# Designing a minibinder against a HIT family protein

The target is a histidine triad (HIT) family protein from Pseudomonadota.

Target sequence: MSSALSLESPAVLKHIDIYQTLINRMAANSAACKQWAITLVSAILVFALEKGSAEAAAVAVIPVFMFYFLDTYYLSLERKFRGAYSSFLDKLHGSTLNINELYRVTVDRKLPTNFLSALLSWSVWPFYLGMMGLALLGVIW

Starting binder: GIEELVEAYKKRIEEILDNDDDDIPDKDIVRASIIEAVKLGIELEEMPGGADYFIDFLEWYIDLVKKKYPKQVKGILMAEWLLFFVKMYANS

Structure prediction before any mutation:
Amino acid sequence: MSSALSLESPAVLKHIDIYQTLINRMAANSAACKQWAITLVSAILVFALEKGSAEAAAVAVIPVFMFYFLDTYYLSLERKFRGAYSSFLDKLHGSTLNINELYRVTVDRKLPTNFLSALLSWSVWPFYLGMMGLALLGVIW
Amino acid sequence: GIEELVEAYKKRIEEILDNDDDDIPDKDIVRASIIEAVKLGIELEEMPGGADYFIDFLEWYIDLVKKKYPKQVKGILMAEWLLFFVKMYANS
Repeated sequence: MSSALSLESPAVLKHIDIYQTLINRMAANSAACKQWAITLVSAILVFALEKGSAEAAAVAVIPVFMFYFLDTYYLSLERKFRGAYSSFLDKLHGSTLNINELYRVTVDRKLPTNFLSALLSWSVWPFYLGMMGLALLGVIW
Repeated sequence: GIEELVEAYKKRIEEILDNDDDDIPDKDIVRASIIEAVKLGIELEEMPGGADYFIDFLEWYIDLVKKKYPKQVKGILMAEWLLFFVKMYANS
């Protein structure tokens, strides 16, 4: 029975939709982190430069670190969902997918295995390095 | 429009940088102009295509500050870092 699942099965198509929804949601959360970081750092920078206060500019470091780690967390989850999706497709194409696996997304949510790798992602660290540079320039000026 | 907004900020910045009051340190003149540049960036963030306009604006601004206040290295550096950051963000 497990090898009888078709590529056009409504259950298979729905399972594909579940993976894509989860992946897209993590990507959207990552983009939101970047938008919030821009908004908060820019507002703090304007305030600090108008007041002439290095201490006020240093406050911008806090949201940069907060959103860097949150963005990294969402990226690590996105990578896990993409990996699980790829594994699902391999089983589907190899006709080893069991109906008991449908509608189940199994990832290690408690400890994202790639968190440290995600910290060093080209999708994440260059943006937050740029934001940190702005904050530090506001401090030293 | 976007063009009118950018031109308004350019005029304000030119007025700030054309200061002839000897009592105001050059650092404070450049800082006032950078505050206006960052405010423009915040406004353009809300507009479609605003990043490309801000990149063109920052290139103009950096050239202007280098010509009028070449010894204000910290201010020039901040403007150049802003340009670097906006180019990275626009490409993401």

All structures and outcomes here come from computational prediction, not from laboratory measurement.

## The binder's helices 4 and 2

Problem: The binder's Met78, on helix 4, rests against the target's Leu137 and Trp141. What does M78Q do?

Solution: Predicted affinity decreases, so the starting binder remains the best design so far. The variant cannot be placed reliably, but a polar amide probably suits these hydrophobic neighbors poorly.

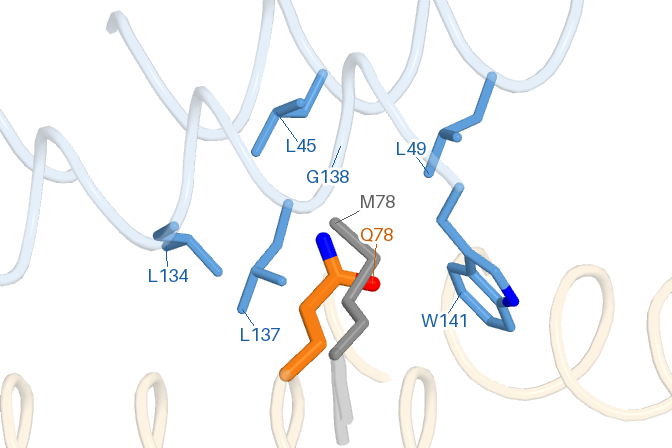
M78Q, with the old side chain gray, the new one orange, and target residues including Leu137 and Trp141 blue. Dashes in these pictures mark polar contacts in a single prediction; only those that persist from model to model count as bonds in the text.

Problem: Next door, Leu77 touches the target's Leu137. How does L77W fare?

Solution: Predicted affinity is essentially unchanged, and leucine stays. Tryptophan only grazes Leu137, so its extra bulk apparently goes unused.

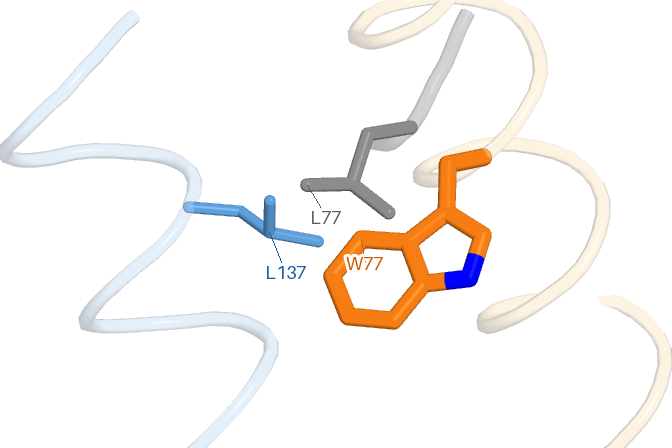
L77W beside the target's Leu137.

Problem: Glu46, on binder helix 2, has no consistent target contact. Does E46Q matter?

Solution: Predicted affinity increases, and E46Q is carried forward. Gln46 also lacks a stable partner, so contacts do not explain the gain.

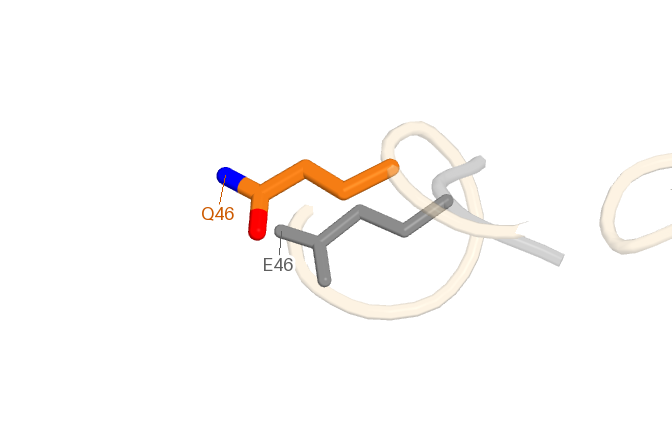
E46Q, with no target residue near enough to draw.

Problem: Phe85, on helix 4, meets the target's Ile38, Phe127, Gly130 and Met131. What follows from F85Y?

Solution: The mutation decreases predicted affinity and is dropped. Tyrosine hydrogen-bonds to the backbone of Gly130 and Met131 but loses Ile38. Accommodating the added hydroxyl may cost more than those bonds return.

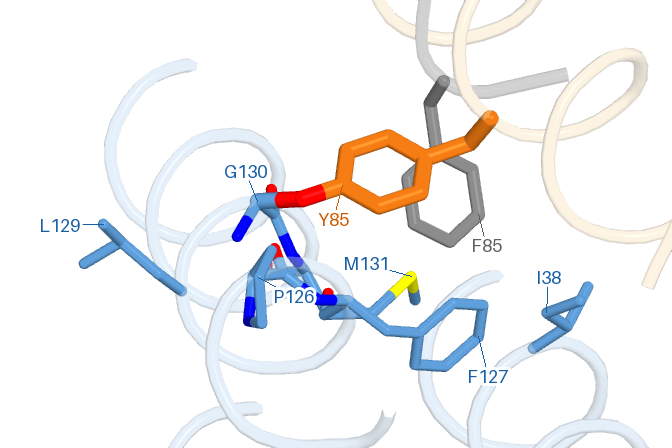
F85Y with the target's Ile38, Phe127, Gly130 and Met131.

Problem: A turn further along, Met88 lies against the target's Pro126. What about M88R?

Solution: Predicted affinity decreases, so methionine stays. Arginine finds no lasting contact, and binder Tyr89 loses the target's Ile38. A charge is probably unwelcome beside this nonpolar patch.

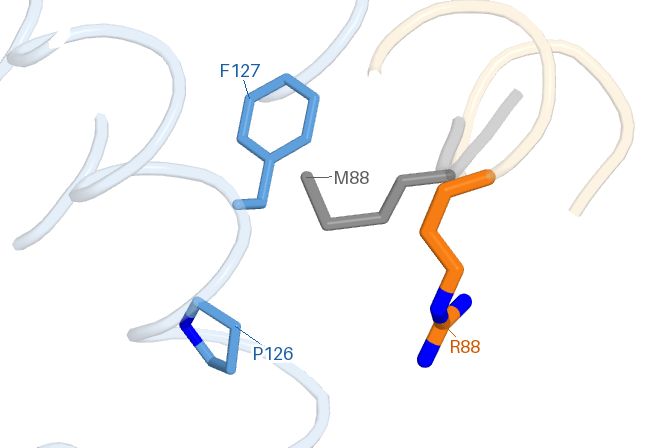
M88R near the target's Pro126 and Phe127.

## Around the target's Ser42 and Leu134

Problem: Val38, on binder helix 2, touches the target's Ser42 and Val46. What does V38L change?

Solution: Predicted affinity increases, making this the best design so far. Leucine contacts the target's Leu45 and Val46, while binder Ile42 gains the target's Ala43. The longer side chain likely fills the space between the helices better.

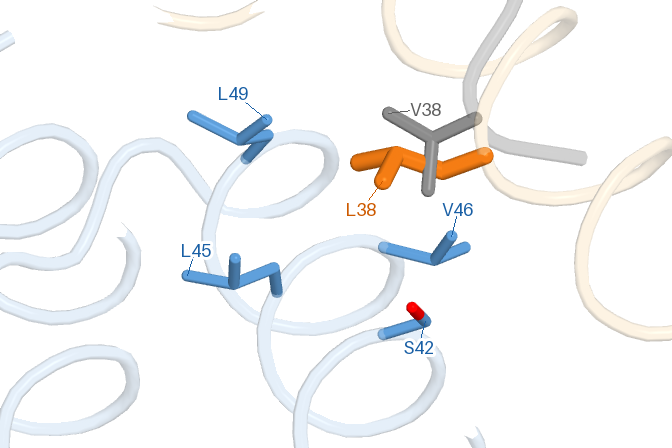
V38L with the target's Ser42, Leu45, Val46 and Leu49.

Problem: The binder's Ile42 now sits against the target's Ser42 and Ala43. How does I42T fare?

Solution: Predicted affinity decreases sharply, and isoleucine stays. Threonine keeps Ser42 but loses Ala43, suggesting that it is too small or too polar here.

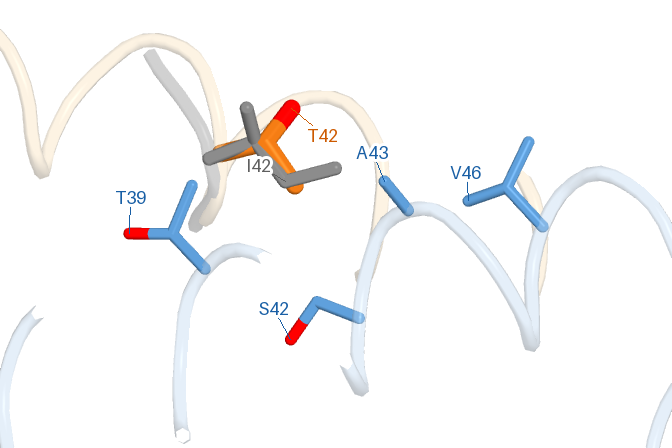
I42T with the target's Thr39, Ser42, Ala43 and Val46.

Problem: Trp81, on helix 4, covers the target's Gly130, Gly133 and Leu137. What happens with W81I?

Solution: The mutation increases predicted affinity and joins E46Q and V38L. Isoleucine contacts the target's Gly130 and Leu134. Binder Lys74 gains the target's Leu137 and Ile140, and binder Met78 gains its Leu45, so removing the bulky ring may let the helix settle closer.

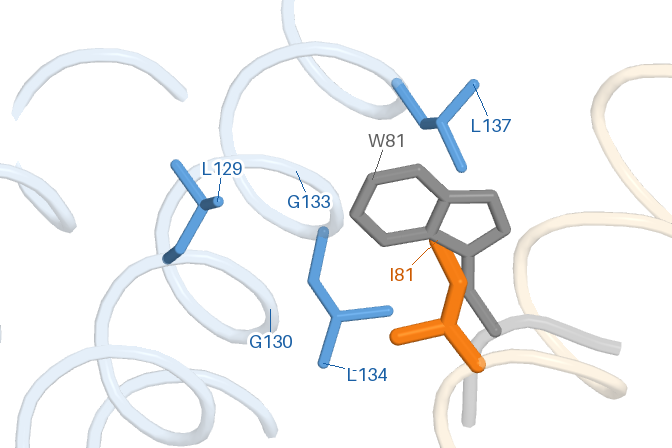
W81I with the target's Gly130, Gly133, Leu134 and Leu137.

Problem: The binder's Met78 now reaches the target's Leu45, Leu134, Leu137 and Trp141. What does M78H do?

Solution: A large decrease in predicted affinity leaves methionine in place. Histidine retains only Leu134 and Trp141, and binder Leu38 and Lys74 also lose contacts. A rigid, polar ring probably fits this hydrophobic site less well than a flexible chain.

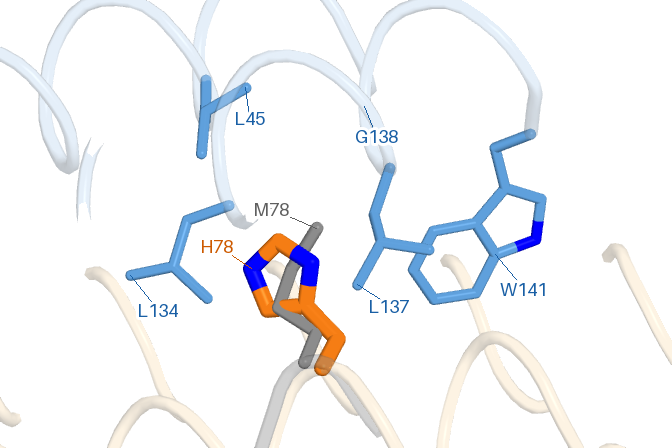
M78H among the target's Leu45, Leu134, Leu137 and Trp141.

Problem: On helix 2, Ile42 still touches the target's Ser42 and Ala43. How does I42L compare?

Solution: Predicted affinity holds about level, and isoleucine is retained. Leucine keeps both partners and adds the target's Thr39. Either hydrophobic shape seems acceptable.

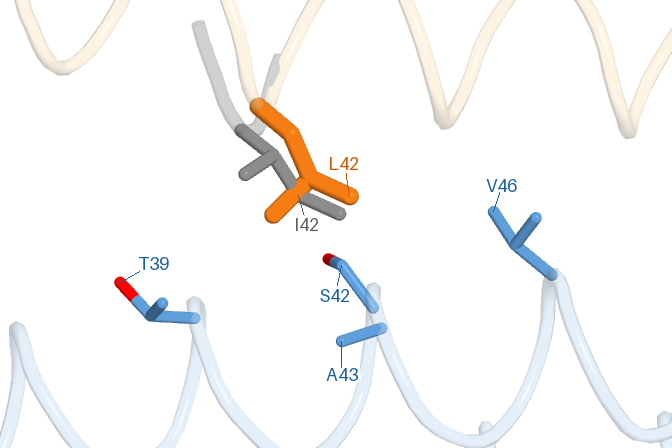
I42L facing the target's Thr39, Ser42 and Ala43.

Problem: The binder's Phe85 now contacts the target's Pro126, Phe127, Gly130 and Met131. What comes of F85Q?

Solution: There is little change in predicted affinity, so phenylalanine stays. Glutamine keeps all but Pro126 and hydrogen-bonds to the backbone of Phe127. Binder Phe84 and Met88 gain contacts nearby, perhaps offsetting the missing ring.

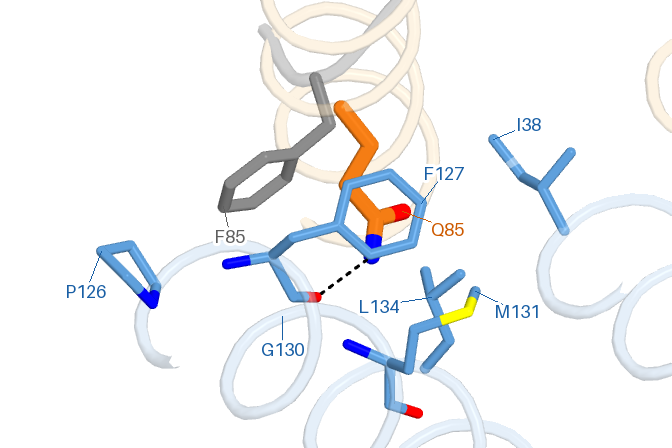
F85Q with the target's Pro126, Phe127, Gly130 and Met131.

Problem: What if I42Q replaces the binder's isoleucine against the target's Ser42 and Ala43?

Solution: Predicted affinity decreases, and the design is set aside. Glutamine hydrogen-bonds to the backbone of Ser42, but isoleucine's packing disappears, and binder Leu38 and Met78 lose the target's Leu45. The bond apparently cannot replace nonpolar contact.

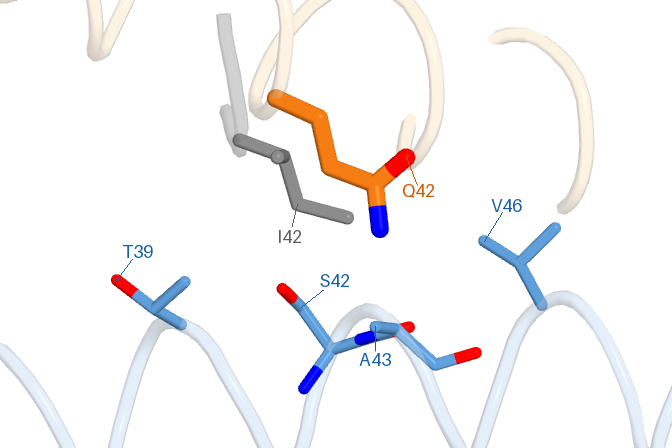
I42Q beside the target's Ser42 and Ala43.

Problem: The binder's Leu38 spans the target's Ser42, Leu45 and Val46. What does L38V do with Ile81 present?

Solution: Predicted affinity decreases greatly, so leucine is kept. Valine misses Leu45, and binder Ile42 loses the target's Ala43. This mirrors V38L and suggests that reach matters here.

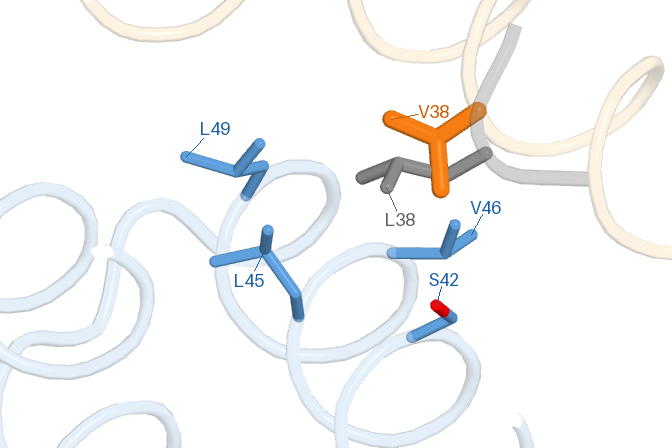
L38V facing the target's Ser42, Leu45 and Val46.

## Around the target's Thr39 and Phe127

Problem: Glu45, on binder helix 2, hydrogen-bonds to the target's Thr39, while binder Met78 touches its Leu45, Leu134, Leu137 and Trp141. How do E45V and M78Q fare together?

Solution: Predicted affinity decreases steeply, and neither is kept. Val45 touches the target's Ile38, while Gln78 loses Leu45. The earlier M78Q result makes glutamine a suspect, but valine's share is unknown.

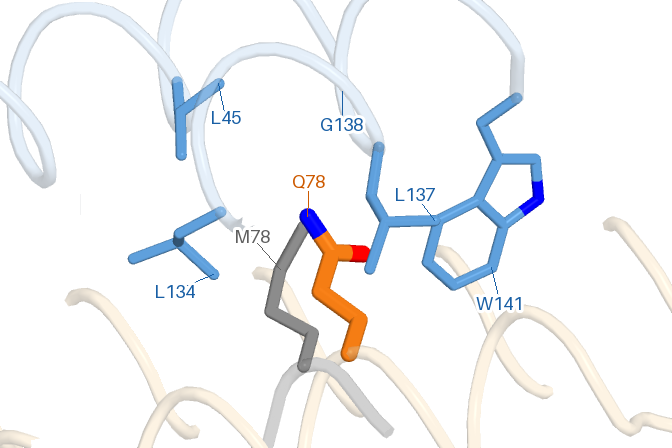
M78Q with the target's Leu45, Leu134, Leu137 and Trp141.

Problem: Binder Glu45 bonds to the target's Thr39, and binder Phe85 meets its Pro126, Phe127, Gly130 and Met131. What do E45M and F85P do together?

Solution: Predicted affinity increases, and both enter the best design so far. Met45 lies against the target's Gln35 and Ile38, and its backbone hydrogen-bonds to Gln35. Pro85 keeps Phe127, Gly130 and Met131. Binder Gln46 now bonds to Thr39, while binder Phe84 and Val86 reach Pro126 and Ile38, respectively. This rearranged packing may explain the gain, but neither mutation can be credited alone.

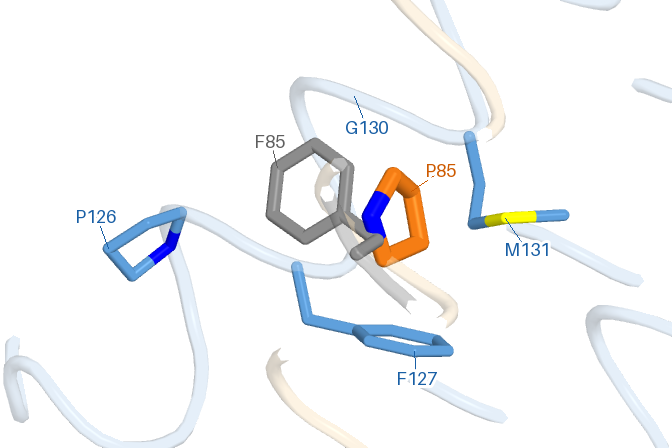
F85P with the target's Pro126, Phe127, Gly130 and Met131.

Problem: Phe84, on helix 4, now leans on the target's Pro126. What does F84L do?

Solution: Predicted affinity decreases sharply, so phenylalanine stays. Aromatic rings often stack well on proline, but without a reliable model of this complex, that explanation is tentative.

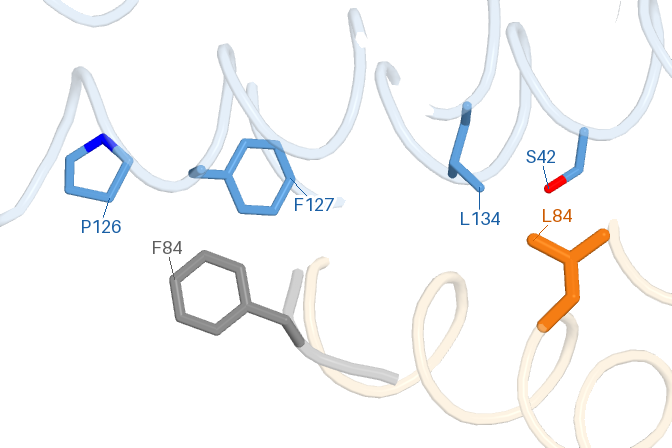
F84L laid onto the earlier design's pose, near the target's Pro126 and Phe127.

## The whole interface

The best design overall carries V38L, E45M, E46Q, W81I and F85P. Its predicted affinity is far higher than the starting binder's, and its interface is modelled with confidence.

Final binder: GIEELVEAYKKRIEEILDNDDDDIPDKDIVRASIIEALKLGIELMQMPGGADYFIDFLEWYIDLVKKKYPKQVKGILMAEILLFPVKMYANS

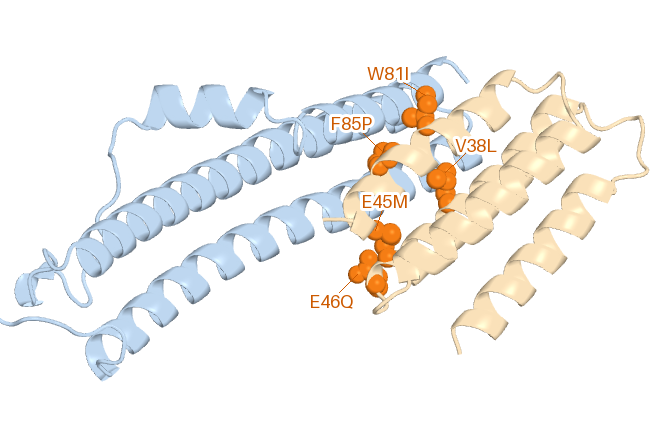
The final complex, with the target pale blue, the binder pale orange, and side chains that differ from the start as orange spheres.

The predictions favor a largely hydrophobic face built from binder helices 2 and 4. On helix 2, they favor leucine over valine at 38, facing the target's Val46, and isoleucine or leucine at 42, against its Ser42 and Ala43. Glutamine is preferred to glutamate at 46.

On helix 4, they favor methionine at 78 against the target's Leu137 and Trp141, compact isoleucine at 81 against its Gly130 and Leu134, and phenylalanine at 84 and methionine at 88 beside its Pro126. Position 85 needs no aromatic ring: glutamine is tolerated, and proline is favored when paired with methionine at 45.

The substitutions to avoid, by these predictions, are polar residues at 42 or 78, leucine at 84, tyrosine at 85 and arginine at 88. A new hydrogen bond does not by itself ensure higher predicted affinity, especially when nonpolar contact is lost to make it.